The target was a DUF2164 domain-containing protein, possibly a single domain of it, and the binder was an antibody Fv.

Target sequence: MKKLELTEERRVTLRGHLQTLFATEFNERLSDFRADDIIDLMIKTLGPAVYNQAVADVRAHLQGKLDDLDGEVWVEDSH

Starting design: VH: QVQLQESGPGLVKPSETLSLTCSISGVSISSYEWSWIRQSPGKGLEWIGYIFSSGNTNYNPSLKSRLTISVDTSKNQFSLKITSVTAADTAVYYCASEKETKDSYEDYWGQGTPVTVSS VL: EIVLTQSPATLSVSPGGRASLSCRASQSVYFELSWYQQKPGQAPRLVIYGYSKRATDISPRFSGSRSGTDFNLTISRMQSGDFAVYFCQQGLFLPLTFGQGTKLEIK

Here is the predicted structure of the unmutated complex.
């Protein structure tokens, strides 16, 4: 099973986004610890859904390209 | 162990810029959240602003237009600047750190540095 | 901004006695109320956070409680080191605010 992980740099960036959101929209302070809790929840719940959908989308796209290729390289058998 | 030390001029002329530095030892500045608090003579404590590990800041609206808090990671320091100071900015200034965890809350303060705004 | 009103302004307690300090918030701050102790010439020191949780190395003689927007700090079996000024502080809504302080002095 694949485990979804963030680099420390990306985690720090996401903390900042959450902290800005809470300050601007709720006039609230959000600590680093609580920001990490929200990030961890999202990785656990939303992360797999997004990841699996992305894989499905890429697979469908590649299948379409394979289907197109069949038409492009098909050779007419006249005999 | 975590130690914080404020430094800067103790006397600032009106309309000029108050500039203070908090030097940190015992931890990396990027590992903690940091704040400036001041205490006026005869008055209580006033929160000035806060800087997160991300570099984002929250400023007290009463000071926001004159206020900058910044970090120098290479020196393990963070700073406070308040422009266009008046006598109302005379206070003892503290730098402080906080670290919340699931089961604890760490709290560290500098010793405080008095700043007087006077001609 | 959230106003924290502390009462009484001064409280006299005999050594060994019990002190109860009050802090009322102008609106709900949920559980995000801290108590700080400050002795003359020193920086404030965190005593209680999350309205009832003791900070590191704080004696069990200190306890905090909440009823709605009313918060209390209780110190039992008062010792000489407990006589100081106490501030409440709300840490949820910006700007963060402190109460005006209660001076706890020897009776």
């Amino acid at each position: 099973m694949k485990k979804l992980e963030l680099t420390e740099e990306r985690r720090v960036t996401l903390r900042g986004h959450l902290q800005t959101l809470f300050a601007t929209e709720f006039n609230e302070r959000l600590s680093d610890f609580r920001a990490d809790d929200i990030i961890d929840l999202m990785i656990k719940t939303l992360g797999p859904a997004v990841y699996n959908q992305a894989v499905a989308d890429v697979r469908a796209h590649l299948q379409g390209k394979l289907d197109d290729l069949d038409g492009e390289v098909w050779v007419e058998d006249s005999h | 162990q975590v130690q914080l030390q404020e430094s800067g001029p103790g006397l600032v002329k009106p309309s000029e810029t108050l500039s203070l530095t908090c030097s940190i030892s015992g931890v990396s500045i990027s590992s903690y959240e940091w704040s400036w608090i001041r205490q006026s003579p005869g008055k209580g404590l006033e929160w000035i602003g806060y800087i997160f590990s991300s570099g984002n800041t929250n400023y007290n609206p009463s000071l926001k237009s004159r206020l900058t808090i910044s970090v120098d990671t290479s020196k393990n320091q963070f700073s406070l600047k308040i422009t266009s100071v008046t006598a109302a900015d005379t206070a003892v200034y503290y730098c402080a750190s906080e670290k919340e965890t699931k089961d604890s809350y760490e709290d560290y303060w500098g010793q405080g540095t008095p700043v007087t705004v006077s001609s | 901004e959230i106003v924290l009103t502390q009462s009484p302004a001064t409280l006299s307690v005999s050594p060994g006695g019990r002190a109860s300090l009050s802090c009322r918030a102008s609106q709900s701050v949920y559980f995000e109320l801290s108590w700080y102790q400050q002795k003359p010439g020193q920086a404030p020191r965190l005593v209680i956070y999350g309205y009832s949780k003791r900070a590191t190395d704080i004696s069990p003689r200190f306890s905090g409680s909440r009823s709605g927007t009313d918060f209390n700090l209780t110190i039992s079996r008062m010792q000489s080191g407990d006589f100081a000024v106490y501030f409440c502080q709300q840490g949820l809504f910006l700007p963060l605010t402190f109460g005006q302080g209660t001076k706890l002095e020897i009776k």

The site ran along a helix from Val12 to Phe26, through a loop from Asn27 to Ser31, and into a second helix bearing Asp32, Phe33, Arg34 and Asp37. All structures and binding outcomes here were computed from models of the complex, not measured.

Binder residues are marked HC (heavy chain) or LC (light chain), and unmarked residues belong to the target. Numbering is sequential along each chain and follows no antibody scheme. Each candidate was made from, and compared with, the best design so far, called the parent.

The first candidate, LC G91Q, replaced a CDR-L3 glycine that only grazed Arg29. Predicted affinity was about the same, and the parent stayed. The glutamine also just brushed Arg29, so its extra length apparently found no use.

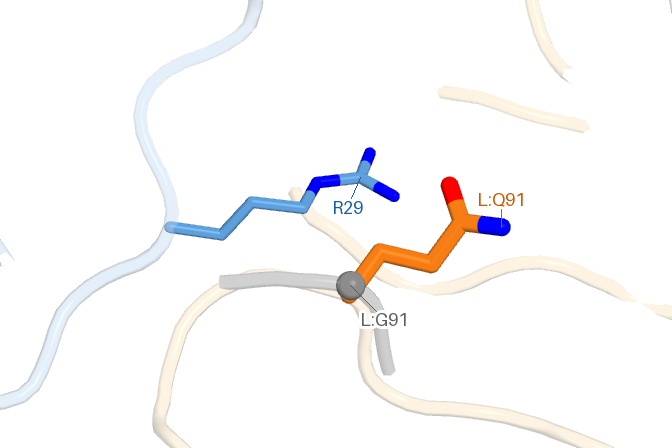
LC G91Q beside Arg29, with the old side chain in gray, the new one in orange and target residues in blue. Dashes in these pictures mark polar contacts in a single prediction; the text counts only contacts that most of the models share.

Next came HC E33D + HC T101R. In CDR-H1, HC Glu33 formed a salt bridge with Arg29, packed against Ser31 and Asp32, and hydrogen-bonded to the backbone of Asp32, despite their like charges. HC Thr101, in CDR-H3, skimmed Phe33. The predicted effect was neutral, and neither substitution was kept. The shorter aspartate retained only the unfavorable proximity to Asp32, and the arginine hardly reached Phe33. The contacts did not explain why this cost so little.

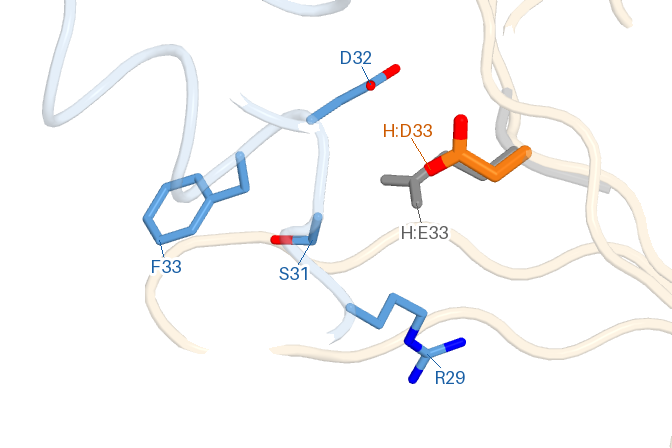
HC E33D with Arg29, Ser31, Asp32 and Phe33.

HC F52L altered a CDR-H2 ring that lay against Gln19 and Arg29. The candidate scored level with the parent and was set aside. Leucine kept only the Gln19 contact, suggesting that the ring's packing on Arg29 contributed little.

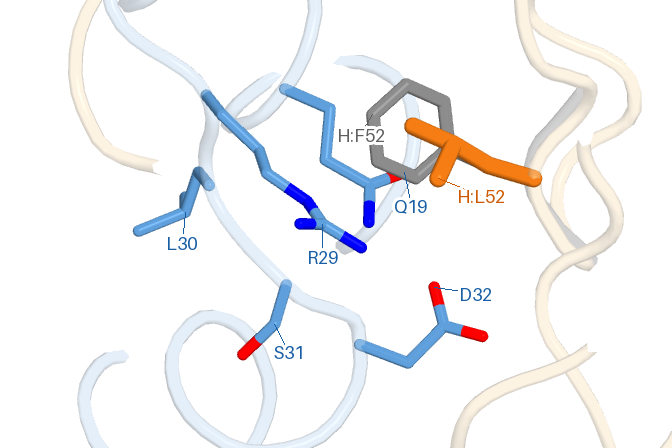
HC F52L with Gln19 and the stretch from Arg29 to Asp32.

In HC N56V + HC K102R, the CDR-H2 asparagine had hydrogen-bonded to Thr20 and the Gly16 backbone, while the CDR-H3 lysine had rested on Phe33. The pair was expected to help and became the parent. Valine packed on Gly16, arginine stayed on Phe33, and HC Phe52 gained contact with Leu30. A glycine leaves a helix surface open to a small nonpolar group, and later models showed HC Arg102 pairing with Asp37. Either substitution could have supplied the gain.

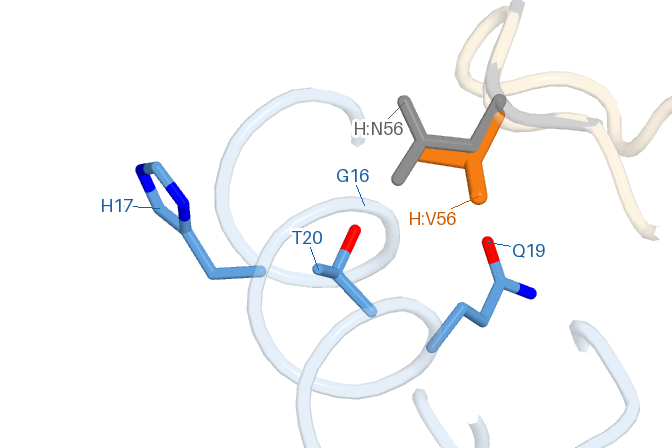
HC N56V with Gly16, His17, Gln19 and Thr20.

HC F52Y + HC Y105L + LC G91D changed the surroundings of Arg29. In this parent, HC Phe52 packed on Gln19, Arg29 and Leu30, while HC Tyr105 of CDR-H3 and the backbone of LC Gly91 hydrogen-bonded to Arg29. Predicted affinity was higher, and all three were carried forward. HC Tyr52 kept the packing and added a hydrogen bond to the Leu30 backbone. LC Asp91 kept the backbone bond and added a salt bridge to Arg29, and HC Leu105 made no lasting contact. The new polar interactions plausibly helped, though their shares could not be separated.

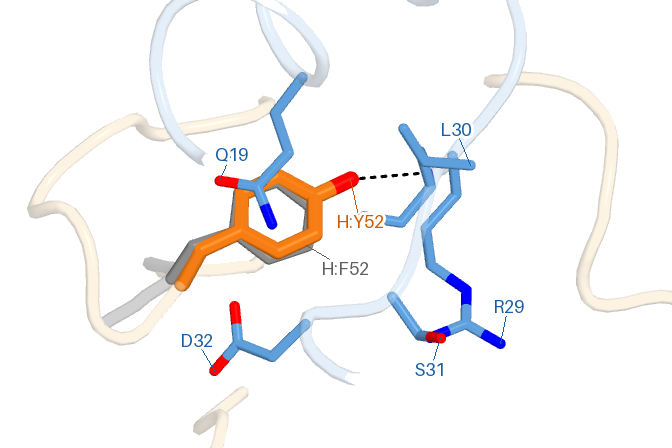
HC F52Y with Gln19, Arg29, Leu30, Ser31 and Asp32.

HC D103N removed a charge from a CDR-H3 residue with no stable target contact. It was expected to make little difference and was not adopted. The asparagine likewise stayed clear of the target, and the loss of a salt bridge between HC Glu98 and Arg29 carried no evident penalty.

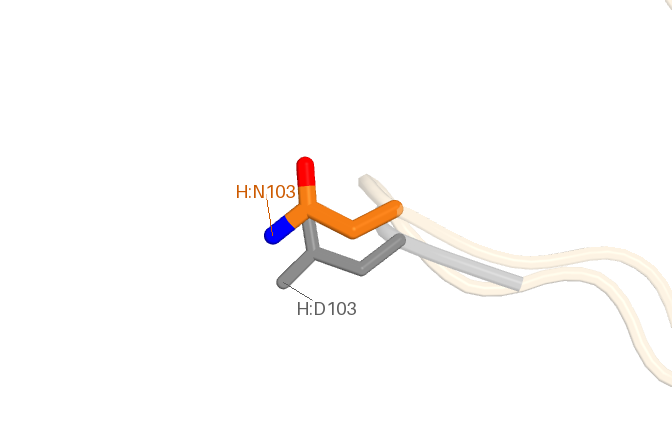
HC D103N, with no target residue near enough to be drawn.

HC S54N enlarged a CDR-H2 serine that packed on Arg15 and hydrogen-bonded to Gln19. The predicted effect was negative, so the serine stayed. Asparagine held Gln19 but lost Arg15, and contacts with Arg29 from HC Tyr50, HC Tyr52 and the LC Asp91 backbone disappeared. The larger side chain may have shifted how the antibody sat.

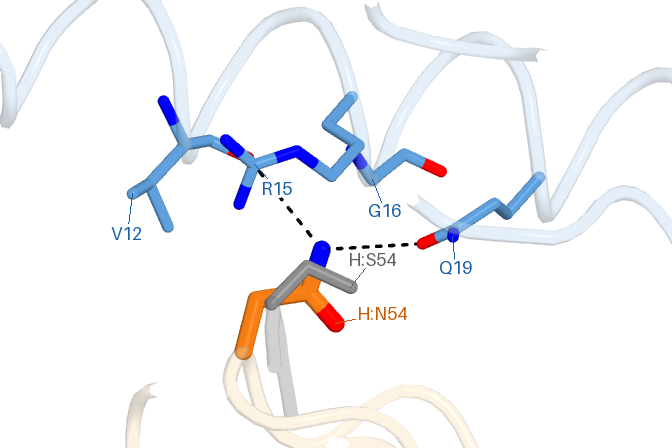
HC S54N with Val12, Arg15, Gly16 and Gln19.

HC Y50L replaced a CDR-H2 tyrosine that both packed on and hydrogen-bonded to Arg29. This candidate was superior by the score and became the parent. Leucine kept the packing without the hydrogen bond. With acidic partners already around Arg29, a smaller nonpolar neighbor may have fitted better, although no new contact accounted for the gain.

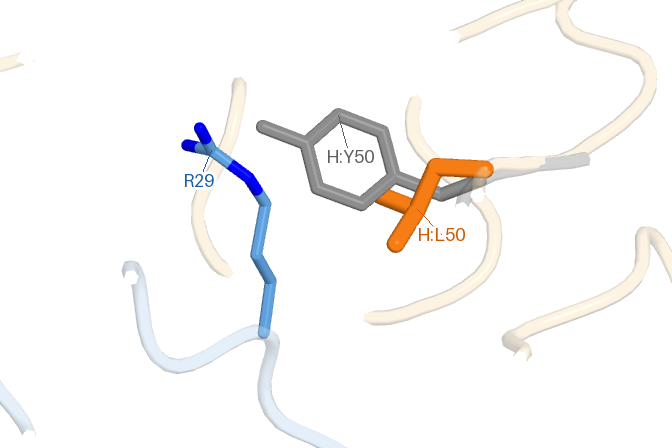
HC Y50L beside Arg29.

LC L92E put an acid in CDR-L3, where leucine packed on Glu28 and shared a backbone-to-backbone hydrogen bond with Arg29. Predicted affinity hardly moved, and the parent stood. Glutamate preserved both contacts and bridged to Arg34, but nearby Glu28 may have offset that attraction with repulsion.

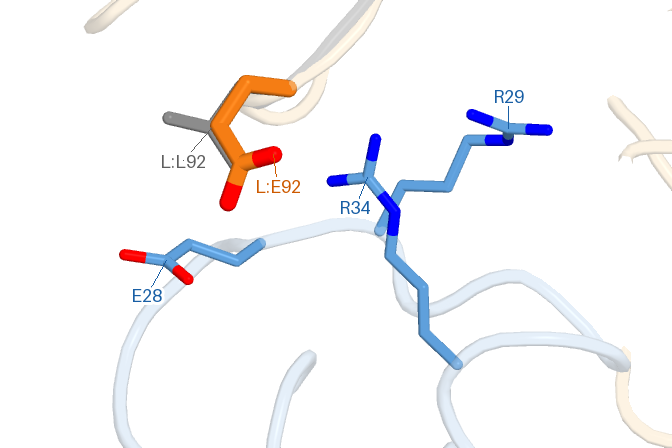
LC L92E with Glu28, Arg29 and Arg34.

HC E33Q + HC S54E + HC R102L altered charges across the site. HC Glu33 engaged Arg29, Ser31 and Asp32, HC Ser54 touched Arg15 and Gln19, and HC Arg102 lay on Phe33 and paired with Asp37. Predicted affinity was far lower, and the set was dropped. The salt bridges from HC positions 33 and 102 vanished, though their packing survived. HC Glu54 traded Gln19 for contacts with Val12 and Gly16 and sat near the like-charged Asp32. HC Ser53 also lost its bond to Arg15 and its backbone bond to Asp32. Lost attraction and added repulsion probably combined.

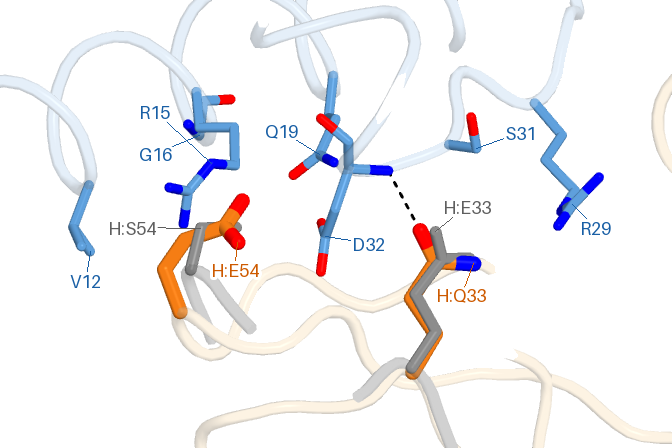
HC E33Q + HC S54E with Val12, Arg15, Gly16, Gln19, Arg29, Ser31 and Asp32.

HC S53Q + HC V56Q lengthened two CDR-H2 residues: a serine that hydrogen-bonded to Arg15 and Asp32, and the valine on Gly16. The pair was expected to hurt and was discarded. The glutamines kept those contacts, adding packing on Asp32 and a hydrogen bond to Thr20, but HC Ser54 came away from Arg15. Crowding was a possible cause, since the added contacts brought no net benefit.

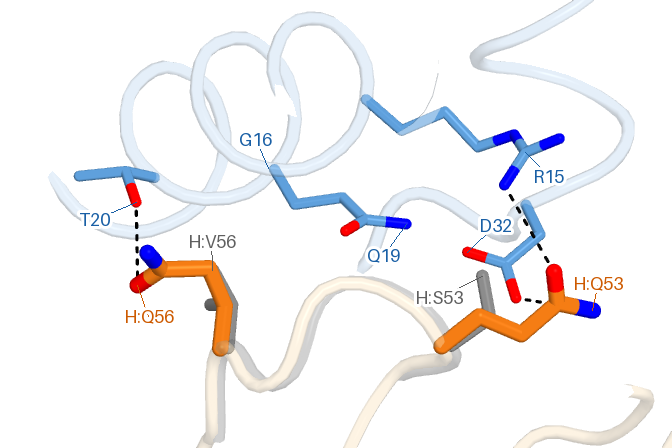
HC S53Q + HC V56Q with Arg15, Gly16, Gln19, Thr20 and Asp32.

HC E33N + LC D91E changed the glutamate spanning Arg29 to Asp32, along with the aspartate that in this parent bonded to Arg29 only through its backbone. The candidate was inferior by the score and was not kept. LC Glu91 and HC Glu100 both gained salt bridges to Arg29, but HC Asn33 scarcely reached Asp32. HC Ser53 and HC Ser54 also lost Arg15, so a loosened CDR-H2 may have outweighed the new charge pairs.

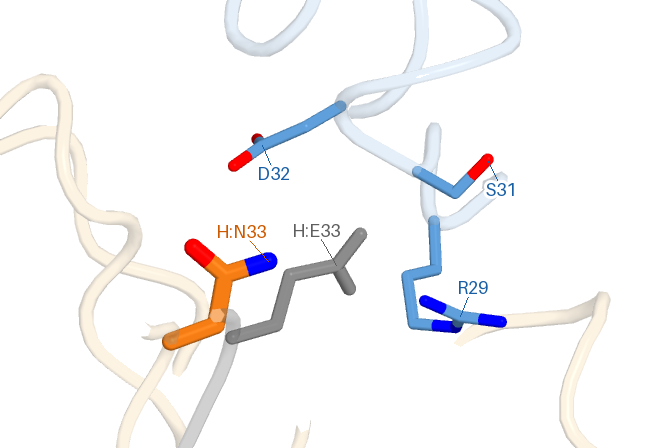
HC E33N with Arg29, Ser31 and Asp32.

LC L92K placed a positive charge where leucine touched Glu28 and the Arg29 backbone. The predicted effect was negligible, leaving the parent in place. Lysine kept those contacts and formed a salt bridge with Glu28, while LC Asp91 lost its backbone bond to Arg29. The new pair may have been too exposed to water to add much.

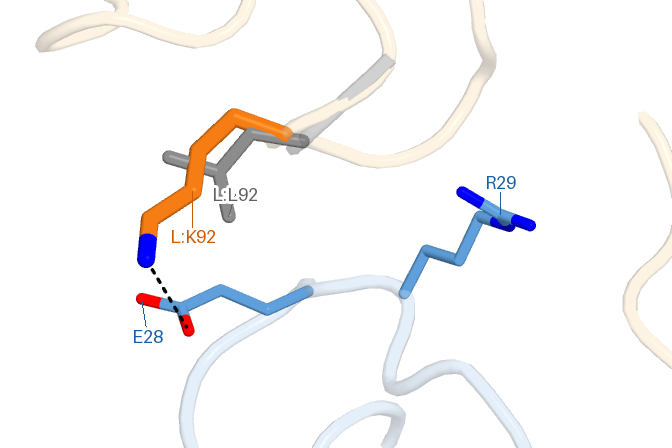
LC L92K with Glu28 and Arg29.

HC E100H replaced a CDR-H3 glutamate that hydrogen-bonded to Ser31, packed on Phe33 and Arg34, and formed a salt bridge with Arg34. Predicted affinity was similar, and the glutamate was retained. Histidine touched only Phe33, and HC Glu33 stopped packing on Asp32. The contacts did not explain this tolerance.

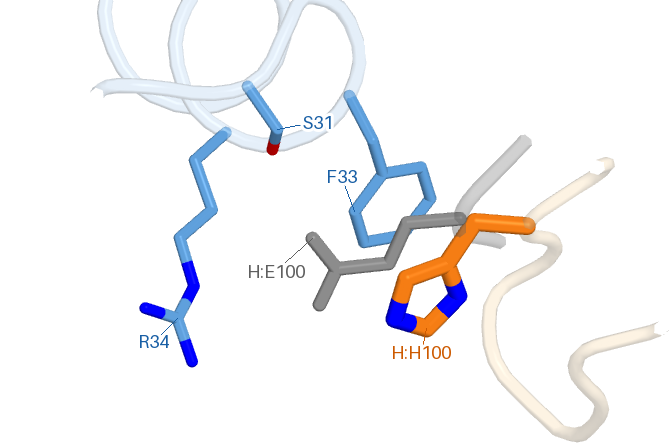
HC E100H with Ser31, Phe33 and Arg34.

HC E33N + LC E32F removed the HC acid that bridged to Arg29 and a CDR-L1 acid that bridged to Arg34. The predicted effect was negative, and both were rejected. Phenylalanine packed on Arg34, while HC Asn33 again barely met Asp32. As before, HC Glu100 picked up Arg29 and the CDR-H2 serines lost Arg15. That repetition cast suspicion on the shared HC E33N.

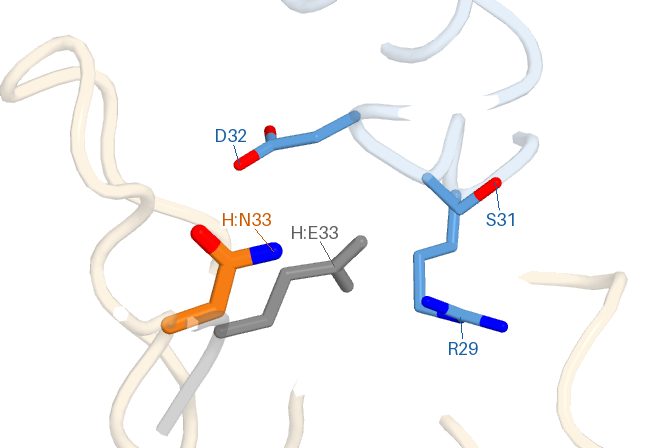
HC E33N with target residues Arg29, Ser31 and Asp32.

LC L92H set an imidazole in place of the leucine beside Glu28 and Arg29. It scored on a par with the parent, which stayed. Histidine kept the old contacts and hydrogen-bonded to Glu28, while the LC Asp91 backbone bond was again lost. The indifference to side chain suggested that this position worked mainly through its backbone.

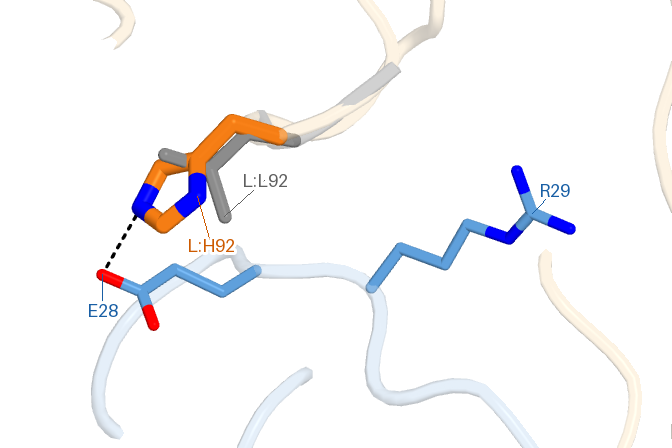
LC L92H with Glu28 and Arg29.

LC E32A trimmed away the glutamate paired with Arg34. Predicted affinity was essentially unchanged, and the substitution was not taken up. Alanine made no persistent contact, so this salt bridge appeared dispensable, perhaps because HC Glu100 also served Arg34.

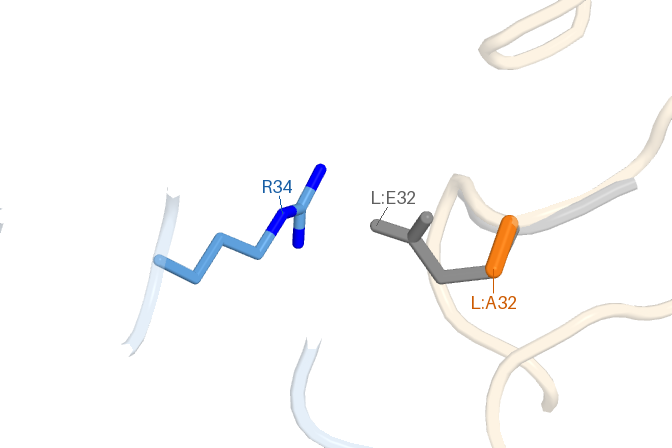
LC E32A beside Arg34.

HC E33V + HC T101W + LC L92Y replaced the glutamate spanning Arg29 to Asp32, the threonine skimming Phe33 and the leucine on Glu28. The combination was expected to hurt and was dropped. Valine only grazed Asp32, tryptophan only grazed Phe33, and tyrosine added a hydrogen bond to Glu28. HC Ser53 lost its backbone bond to Asp32, and HC Glu100 its packing on Arg34. Losing the acid at HC position 33 was a plausible but unisolated cause.

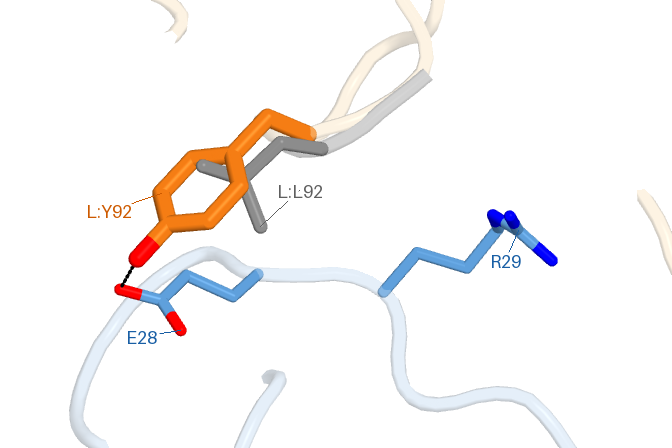
LC L92Y with Glu28 and Arg29.

The best design overall was the one completed by HC Y50L, carrying HC Y50L + HC F52Y + HC N56V + HC K102R + HC Y105L + LC G91D. Its predicted affinity was far higher than that of the start, and its interface was modeled with confidence.

Final design: VH: QVQLQESGPGLVKPSETLSLTCSISGVSISSYEWSWIRQSPGKGLEWIGLIYSSGVTNYNPSLKSRLTISVDTSKNQFSLKITSVTAADTAVYYCASEKETRDSLEDYWGQGTPVTVSS VL: EIVLTQSPATLSVSPGGRASLSCRASQSVYFELSWYQQKPGQAPRLVIYGYSKRATDISPRFSGSRSGTDFNLTISRMQSGDFAVYFCQQDLFLPLTFGQGTKLEIK

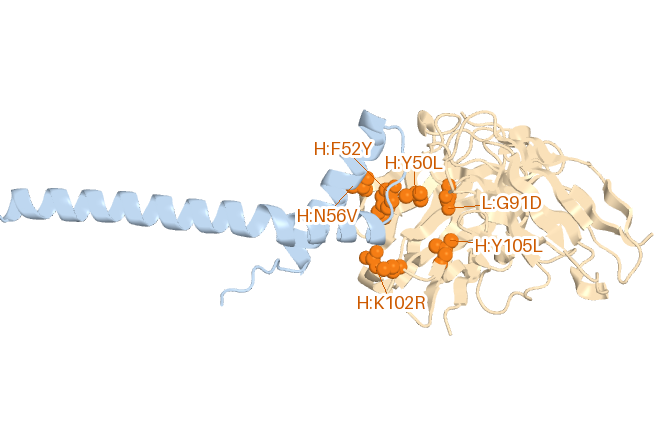
The final complex, with the target in pale blue, the binder in pale orange and side chains that differ from the start as orange spheres.

The predictions favored a binder built around Arg29, with acids at HC Glu33 and HC Glu98, a backbone bond from LC Asp91, and packing from HC Leu50, HC Tyr52 and LC Leu96. Leucine over tyrosine at HC position 50 was the only gain traced to a single substitution. Every candidate without an acid at HC position 33 fared worse, though always alongside other changes, while aspartate was tolerated.

Along the first helix, the models favored compact residues: HC Ser53, HC Ser54 and HC Val56. Across the second, they favored HC Arg102, lying on Phe33 and pairing with Asp37. CDR-L3 held the target loop through backbone bonds from LC Leu92 and LC Leu94, with the untested LC Phe93 and LC Leu94 adding nonpolar packing. LC position 92 accepted varied side chains, and either acid facing Arg34 could be spared individually.

The changes to avoid, by these predictions, were enlarging the CDR-H2 serines and stripping the charges that faced Arg29 and Asp37, especially in combination. An extra salt bridge or hydrogen bond was no guarantee of higher predicted affinity.